# Designing a nanobody against a ParB/Sulfiredoxin domain-containing protein

Target, a ParB/Sulfiredoxin domain-containing protein from Clostridia: MELSGLKLSDIHPSQFYISLEKLRQVEKWFRPDDLSHFEPVPVKRLNGRIIFTDGHTRAFAAYRKGLAKIPLVWDEDELDWEAYQLCADACSSRGIHTISDLQDRVVDADVYQHLWNDWCDTLHEILALRRSRPSLYSDYNNNGDES

Starting nanobody, numbered sequentially: DVQLVESGGGLVQAGGSLRVSCAASGRFFGYNVMGWFRQAPGKEREFVAAIRRGRKTEYYADSVKGRFTISRDSAKNTVYLQMNSLKPEDTAVYYCAAGNADNPGEIFSAEGYDYWGQGTQVTVSS

In silico complex, binder last:
Amino acid sequence: MELSGLKLSDIHPSQFYISLEKLRQVEKWFRPDDLSHFEPVPVKRLNGRIIFTDGHTRAFAAYRKGLAKIPLVWDEDELDWEAYQLCADACSSRGIHTISDLQDRVVDADVYQHLWNDWCDTLHEILALRRSRPSLYSDYNNNGDES
Amino acid sequence: DVQLVESGGGLVQAGGSLRVSCAASGRFFGYNVMGWFRQAPGKEREFVAAIRRGRKTEYYADSVKGRFTISRDSAKNTVYLQMNSLKPEDTAVYYCAAGNADNPGEIFSAEGYDYWGQGTQVTVSS
Repeated sequence: MELSGLKLSDIHPSQFYISLEKLRQVEKWFRPDDLSHFEPVPVKRLNGRIIFTDGHTRAFAAYRKGLAKIPLVWDEDELDWEAYQLCADACSSRGIHTISDLQDRVVDADVYQHLWNDWCDTLHEILALRRSRPSLYSDYNNNGDES
Repeated sequence: DVQLVESGGGLVQAGGSLRVSCAASGRFFGYNVMGWFRQAPGKEREFVAAIRRGRKTEYYADSVKGRFTISRDSAKNTVYLQMNSLKPEDTAVYYCAAGNADNPGEIFSAEGYDYWGQGTQVTVSS
């Protein structure tokens, strides 16, 4: 699928805060009428949705200036896609489906660091624990070994 | 929390090559760039090269373009800087860094990086 047809409203967030400090830095250089210096924002198709994998602040800045489209690129890295899916689902559960839904979630840098970083650390820890523990109920043999 | 450990520094003759490595450890995701800065005696720390997670886009200071290559091994969570055609002016302590950069200015600025290694010395003799 060609990226040139995607609008900001077609792309699902994978984080639920915008750092005010980072946004102010983007706004110092961002020019909505000249995107030649705008680094493309990476996106990935996961479970029937196209999500941002990075670049939420730049995408939000563009949204605030009234742009419907921005330069995009497909994410080609081997990232923790389960973690990204969980982050996107967490956005959905909070009513966040597009970049415009982050308007009320622009927060101070300290709040962003603690709330977003803490949440990410917790998710990472939970995933690490789940991945390191065999299922207790995977088959009949588990019952025989424990008894 | 992220810890960055550099290795591979040393003494090399001008025109030679050297590869430095940066291994990230700890439980971590949520940074979008890793890179290298260097600091020569009496000078400010300066940007050398960086690589994006995701797109693997590479960025280079003009002074190293065509001579240095940055690369990333995602399985080892390690970034490499291959330095070829070394010059005496490349002599510096090389620092690995990781952070979240939302624009080109942050990628090239130390202020865009939240995690730093201890540095590894590279000395290029004439």

All structures and binding outcomes here are computed predictions, with nothing measured in a laboratory.

## Design 1

Q: The binder's Arg53 (CDR2) rests against target Leu79, while Asn100 and Pro104 (CDR3) graze target Lys22 and His37, respectively. What do p.Arg53Pro, p.Asn100Tyr and p.Pro104Ile do?

A: Predicted binding is far weaker, so the starting nanobody remains the incumbent, the best design so far. No reliable pose emerges to explain why, though adding and removing prolines may distort both loops.

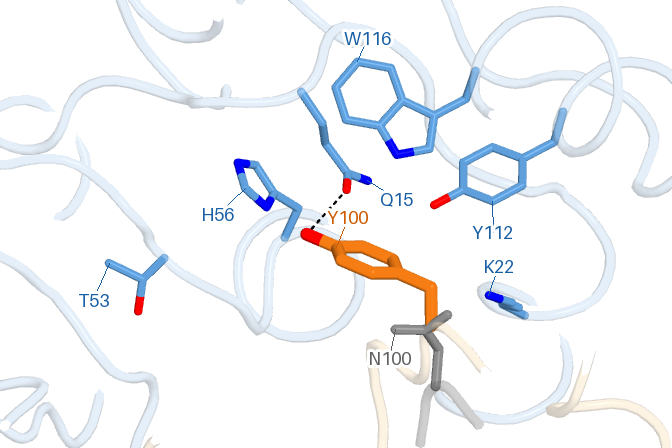
p.Asn100Tyr near target Gln15, Lys22 and Trp116, with the old side chain gray, the new orange and target residues blue. Here and below, any dashes link polar atoms that lie close in one sampled model; the discussion ignores those that don't recur across predictions.

## Design 2

Q: In CDR2, Arg52 forms a salt bridge with target Glu39, Gly54's backbone hydrogen-bonds to target Glu76 and Asp77, and Arg55 touches target Val73. How do p.Arg52Tyr, p.Gly54Tyr and p.Arg55Leu fare?

A: Predicted binding is about the same, and the incumbent stays. Tyr52 and Leu55 touch target Glu39, Tyr54 hydrogen-bonds to target Asp54 and Arg58, and Arg53 pairs with target Asp75 and Asp77. These gains may offset the lost bonds.

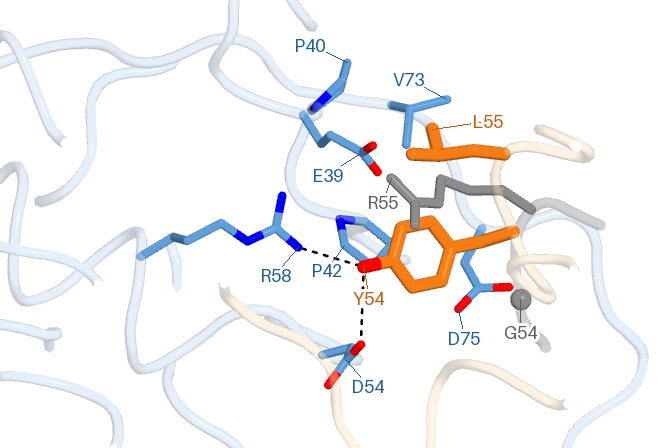
p.Gly54Tyr and p.Arg55Leu near target Glu39, Pro42, Asp54 and Arg58.

## Design 3

Q: Phe29 (CDR1) touches target Cys120, Gly54 bonds to target Glu76 and Asp77, and Asn103 meets target Trp29. What follows from p.Phe29Leu, p.Gly54Asn and p.Asn103Gly?

A: This is a comparable predicted binder and is not kept. Leu29 touches target Tyr84 and Cys120, Asn54 meets target Pro42, and Gly103 only grazes target Trp29. Gains and losses apparently balance.

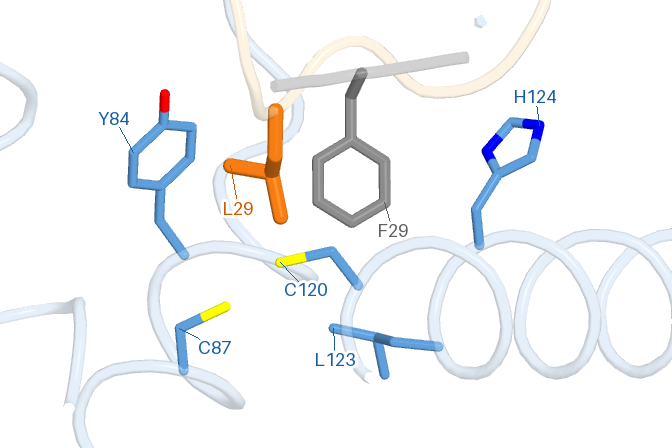
p.Phe29Leu among target Tyr84, Cys120 and His124.

## Design 4

Q: In CDR3, Asp102 touches target Arg58 and lies near the like-charged target Asp54. Glu106 has no lasting contact. What about p.Asp102Glu with p.Glu106Asp?

A: Predicted binding is stronger, making this the incumbent. Glu102, still near target Asp54, now touches target Thr57 and forms a salt bridge with target Arg58. Its extra methylene probably supplies the reach, although Asp106, which makes no steady contact, could help indirectly.

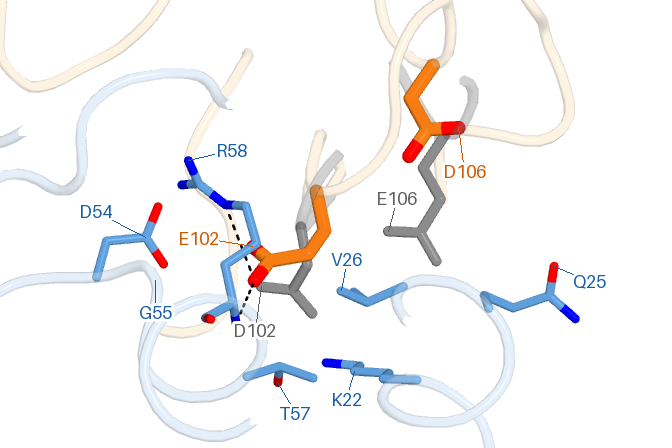
p.Asp102Glu and p.Glu106Asp with target Asp54, Thr57 and Arg58.

## Design 5

Q: Phe28 (CDR1) lies against target Leu79 and Asp80, and Lys56 (CDR2) forms a salt bridge with target Asp77. What happens with p.Phe28Thr and p.Lys56Gly?

A: The result is a far poorer predicted binder and is dropped. Thr28 only brushes target Asp80, Gly56 loses contact, and framework Ser74 loses its hydrogen bond to target Asp77. Releasing this acidic loop may be the cost, but neither substitution is tested alone.

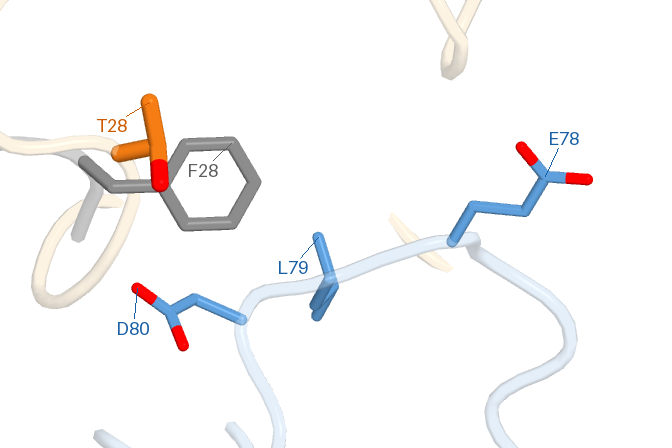
p.Phe28Thr beside target Glu78, Leu79 and Asp80.

## Design 6

Q: Phe28 touches target Leu79 and Asp80, Gly54 bonds to the target backbone at Glu76 and Asp77, and Arg55 meets target Val73. How do p.Phe28Ile, p.Gly54Ala and p.Arg55Gly compare?

A: Predicted binding hardly changes, leaving the incumbent in place. Ile28 loses contact, Gly55 nearly does, and Ala54 meets target Pro42. New salt bridges from Arg53 to target Asp75 and Asp77 may compensate. Phe28's ring looks dispensable here.

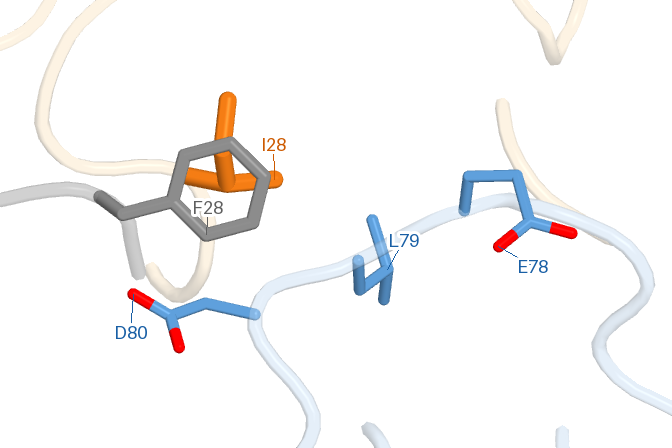
p.Phe28Ile near target Glu78, Leu79 and Asp80.

## Design 7

Q: Arg52 pairs with target Glu39, and Gly54 bonds to target Glu76 and Asp77. What comes of p.Arg52Val and p.Gly54Phe?

A: Predicted binding is weaker, and neither is kept. Phe54 rests on target Pro42 and Val73, but Val52 reaches nothing. Losing target Glu39 may matter, since design 2 tolerated an aromatic residue at binder position 54 while Tyr52 still touched that glutamate.

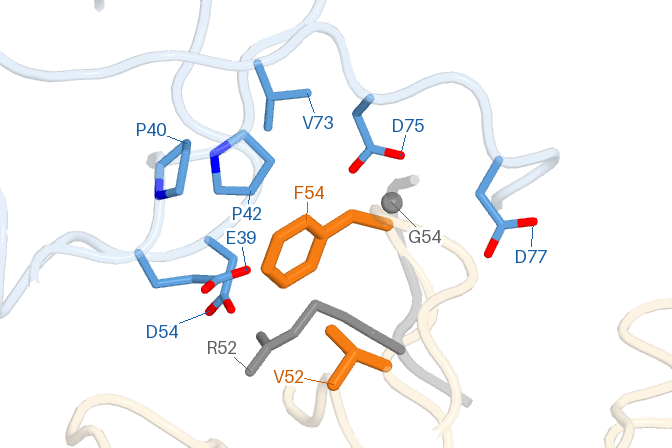
p.Gly54Phe and p.Arg52Val with target Glu39, Pro42 and Val73.

## Design 8

Q: Gly30 (CDR1) has no steady contact, while Gly54 makes its backbone bonds to target Glu76 and Asp77. What do p.Gly30Phe and p.Gly54Val do?

A: They give a better predicted binder, the new incumbent. Phe30 lies against target Tyr84 and Cys120, and Val54 against target Pro42, Val73 and Asp75. Arg53 gains salt bridges to target Asp75 and Asp77. Covering nonpolar surface probably helps, though each substitution's share is unknown.

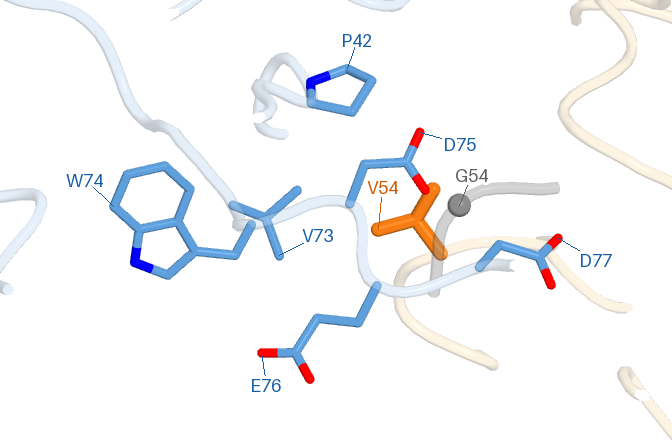
p.Gly54Val beside target Pro42, Val73 and Asp75.

## Design 9

Q: Asn103 touches target Gln25 and hydrogen-bonds to target Trp29. Tyr31 (CDR1) and Gly105 (CDR3) lack stable contacts. How do p.Tyr31Ile, p.Asn103Gly and p.Gly105Pro fare?

A: Predicted binding is stronger, and all three carry forward. The pose shifts: Pro105 settles on target Trp29, which Gly103 only skims, and Phe29 gains target Cys120, Leu123 and His124. Ile31 has no steady partner. Proline may suit the tryptophan's flat ring while stiffening CDR3, but its effect is not isolated.

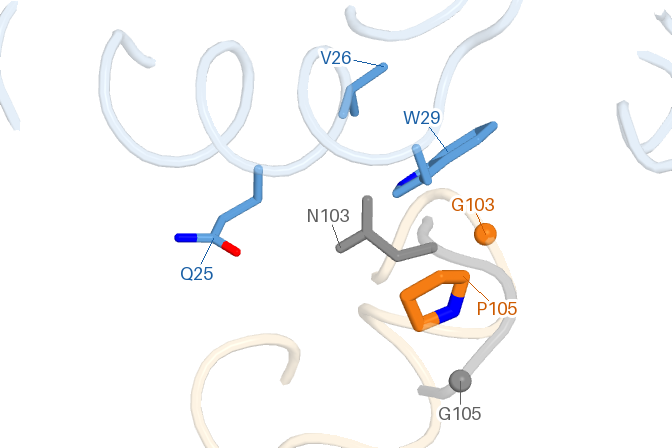
p.Asn103Gly and p.Gly105Pro near target Gln25, Val26 and Trp29.

## Design 10

Q: Val54 touches target Pro42. Glu102 hydrogen-bonds to target Thr57 and Arg58 and pairs with the latter's charge. What follows from p.Val54Ile and p.Glu102Tyr?

A: The incumbent stays, as predicted binding is much weaker. Ile54 retains target Pro42, but Tyr102 trades the glutamate's polar network for a hydrogen bond to target Lys22. The missing carboxylate is the likelier cause.

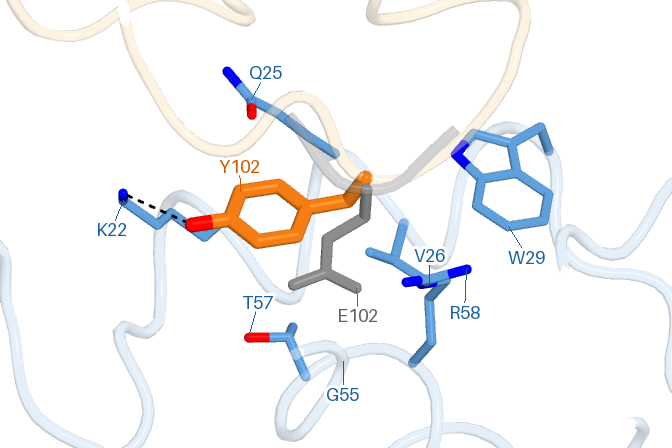
p.Glu102Tyr among target Lys22, Val26, Thr57 and Arg58.

## Design 11

Q: Phe29 nestles among target Ala83, Tyr84, Cys120, Leu123 and His124, and Asp106 hydrogen-bonds to target Trp29. What about p.Phe29Tyr with p.Asp106Ser?

A: This poorer predicted binder is set aside. Tyr29 bonds to the backbone of target His124 but leaves target Cys120 and Leu123, while Ser106 switches to target Gln25. A hydroxyl may suit Phe29's largely nonpolar site poorly, though the CDR3 change could also contribute.

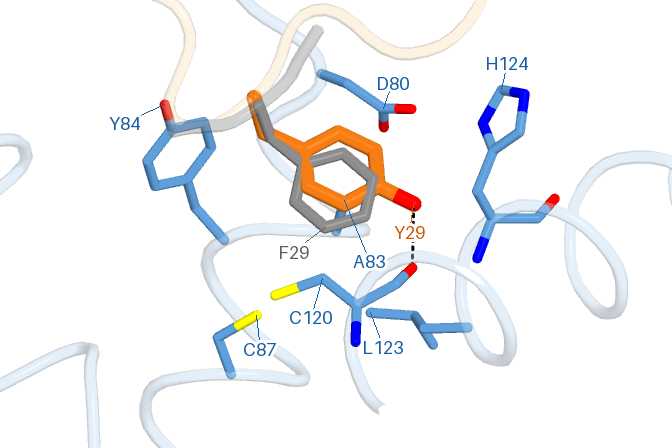
p.Phe29Tyr among target Tyr84, Cys120, Leu123 and His124.

## Design 12

Q: Tyr59 (CDR2) hydrogen-bonds to target Glu39, and Pro105 rests on target Trp29. What happens with p.Tyr59Ala and p.Pro105Val?

A: Predicted binding is weaker, so both are discarded. Neither new residue holds a contact, and Arg52 loses its salt bridges to target Glu39 and Asp54. Loosening either loop could explain the decline.

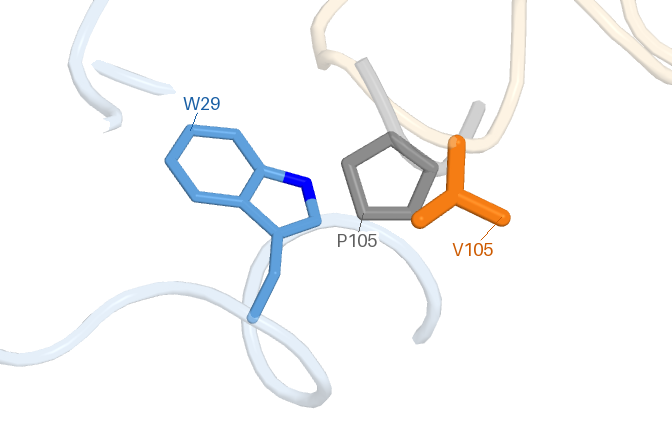
p.Pro105Val beside target Trp29.

## Design 13

Q: Arg53 pairs with target Asp75 and Asp77, and Tyr59 bonds to target Glu39. How do p.Arg53Phe and p.Tyr59Pro compare?

A: They make a poorer predicted binder, and the incumbent holds. Phe53 merely brushes target Asp77, and Pro59 has no lasting contact. A neutral ring probably cannot replace arginine between two acids, and proline may also strain the binder's backbone.

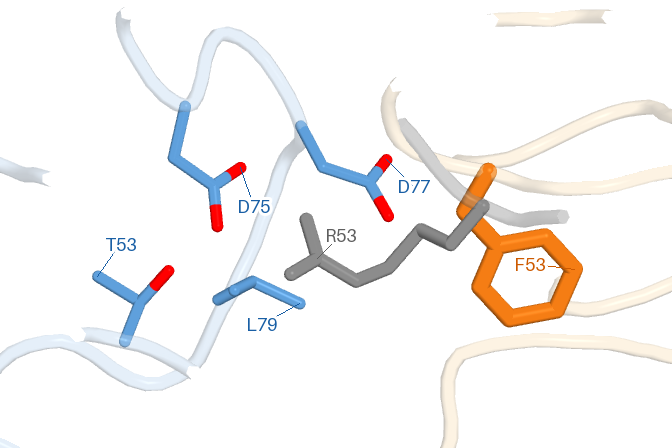
p.Arg53Phe near target Asp75, Asp77 and Leu79.

## Design 14

Q: Phe29 lies between the target helices carrying Tyr84 and Cys120. Phe30 touches target Ser14, Tyr84, Cys87 and Trp116, and Val54 meets target Pro42. What do p.Phe29Trp, p.Phe30Ile and p.Val54Ala do?

A: Predicted binding is far weaker, and none is kept. In a shifted pose, the binder's Trp29 and Ile30 touch target Cys120 but lose target Tyr84, while Ala54 only grazes target Leu79. The site may need the phenylalanines' shape as well as their hydrophobicity.

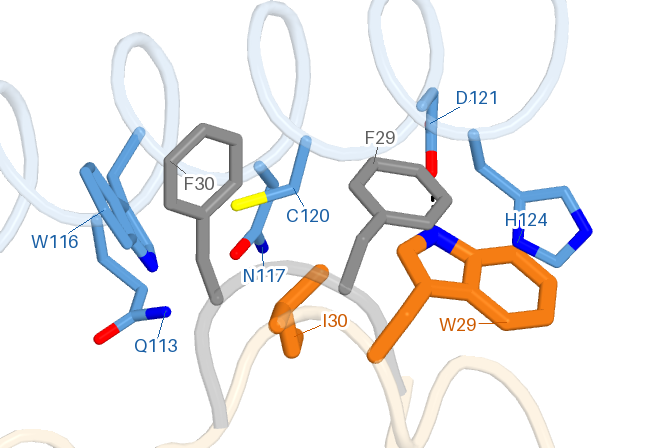
p.Phe30Ile and p.Phe29Trp near target Trp116, Cys120 and His124, with the old binder overlaid on the new pose.

## Design 15

Q: Arg55 skims target Pro40 and Val73, Lys56 now lacks a steady partner, and Pro104 grazes target Glu39. What comes of p.Arg55Gly, p.Lys56Asp and p.Pro104Val?

A: With predicted binding essentially unchanged, the incumbent remains. Val104 touches target Glu39, while Gly55 and Asp56 make no stable contact. These positions probably contribute little in this pose.

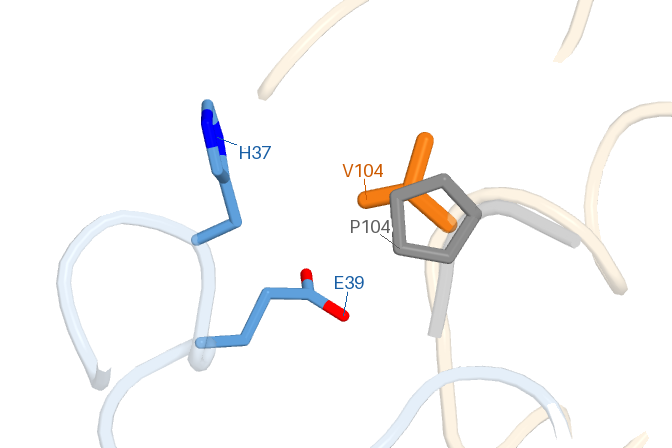
p.Pro104Val beside target His37 and Glu39.

## Design 16

Q: Thr57 in the binder's CDR2 and Ala101 and Phe108 in its CDR3 have no steady target contacts. How do p.Thr57Lys, p.Ala101Pro and p.Phe108Leu fare?

A: This is a better predicted binder and becomes the incumbent. Lys57 forms a salt bridge with target Glu39, a plausible source of the gain. Pro101 and Leu108 make no lasting contact, but could help by shaping CDR3.

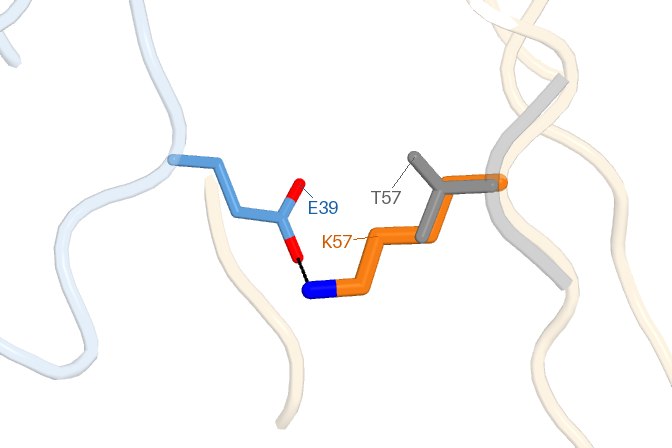
p.Thr57Lys beside target Glu39.

## What this target wants from a binder

Design 16 is the best overall, a far better predicted binder than the start, with a confidently modelled interface.

Final sequence: DVQLVESGGGLVQAGGSLRVSCAASGRFFFINVMGWFRQAPGKEREFVAAIRRVRKKEYYADSVKGRFTISRDSAKNTVYLQMNSLKPEDTAVYYCAAGNPEGPPDILSAEGYDYWGQGTQVTVSS

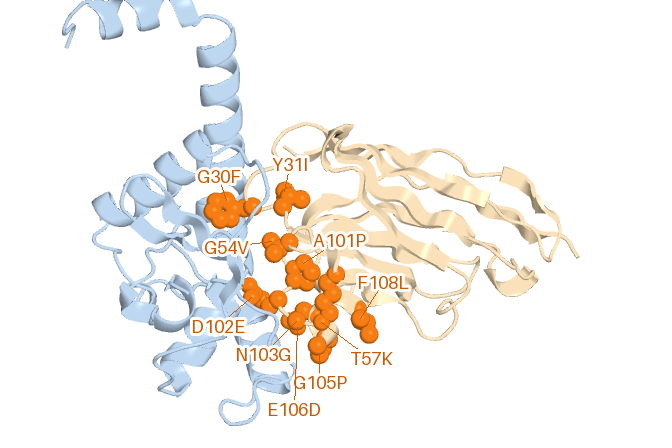
The final complex, with the target pale blue, the binder pale orange and side chains that differ from the start as orange spheres.

In CDR1, the predictions favor phenylalanines at 29 and 30 against the target's helical patch of Tyr84, Cys87, Trp116, Cys120 and Leu123. Alongside, binder Arg27 pairs with target Asp121.

In CDR2, they favor positive charges and hydrogen-bond donors: Arg52, Lys57 and Tyr59 around target Glu39, and Arg53 facing target Asp75 and Asp77. Binder Val54 adds a compact nonpolar contact with target Pro42.

In CDR3, they favor glutamate at 102 reaching target Thr57 and Arg58, with the binder's Pro105 and Asp106 holding target Trp29.

They disfavor a tyrosine at binder position 102, aromatics larger than phenylalanine at 29, and stripping away partners of the target's acids. Because substitutions always came in groups, each of these preferences remains an inference.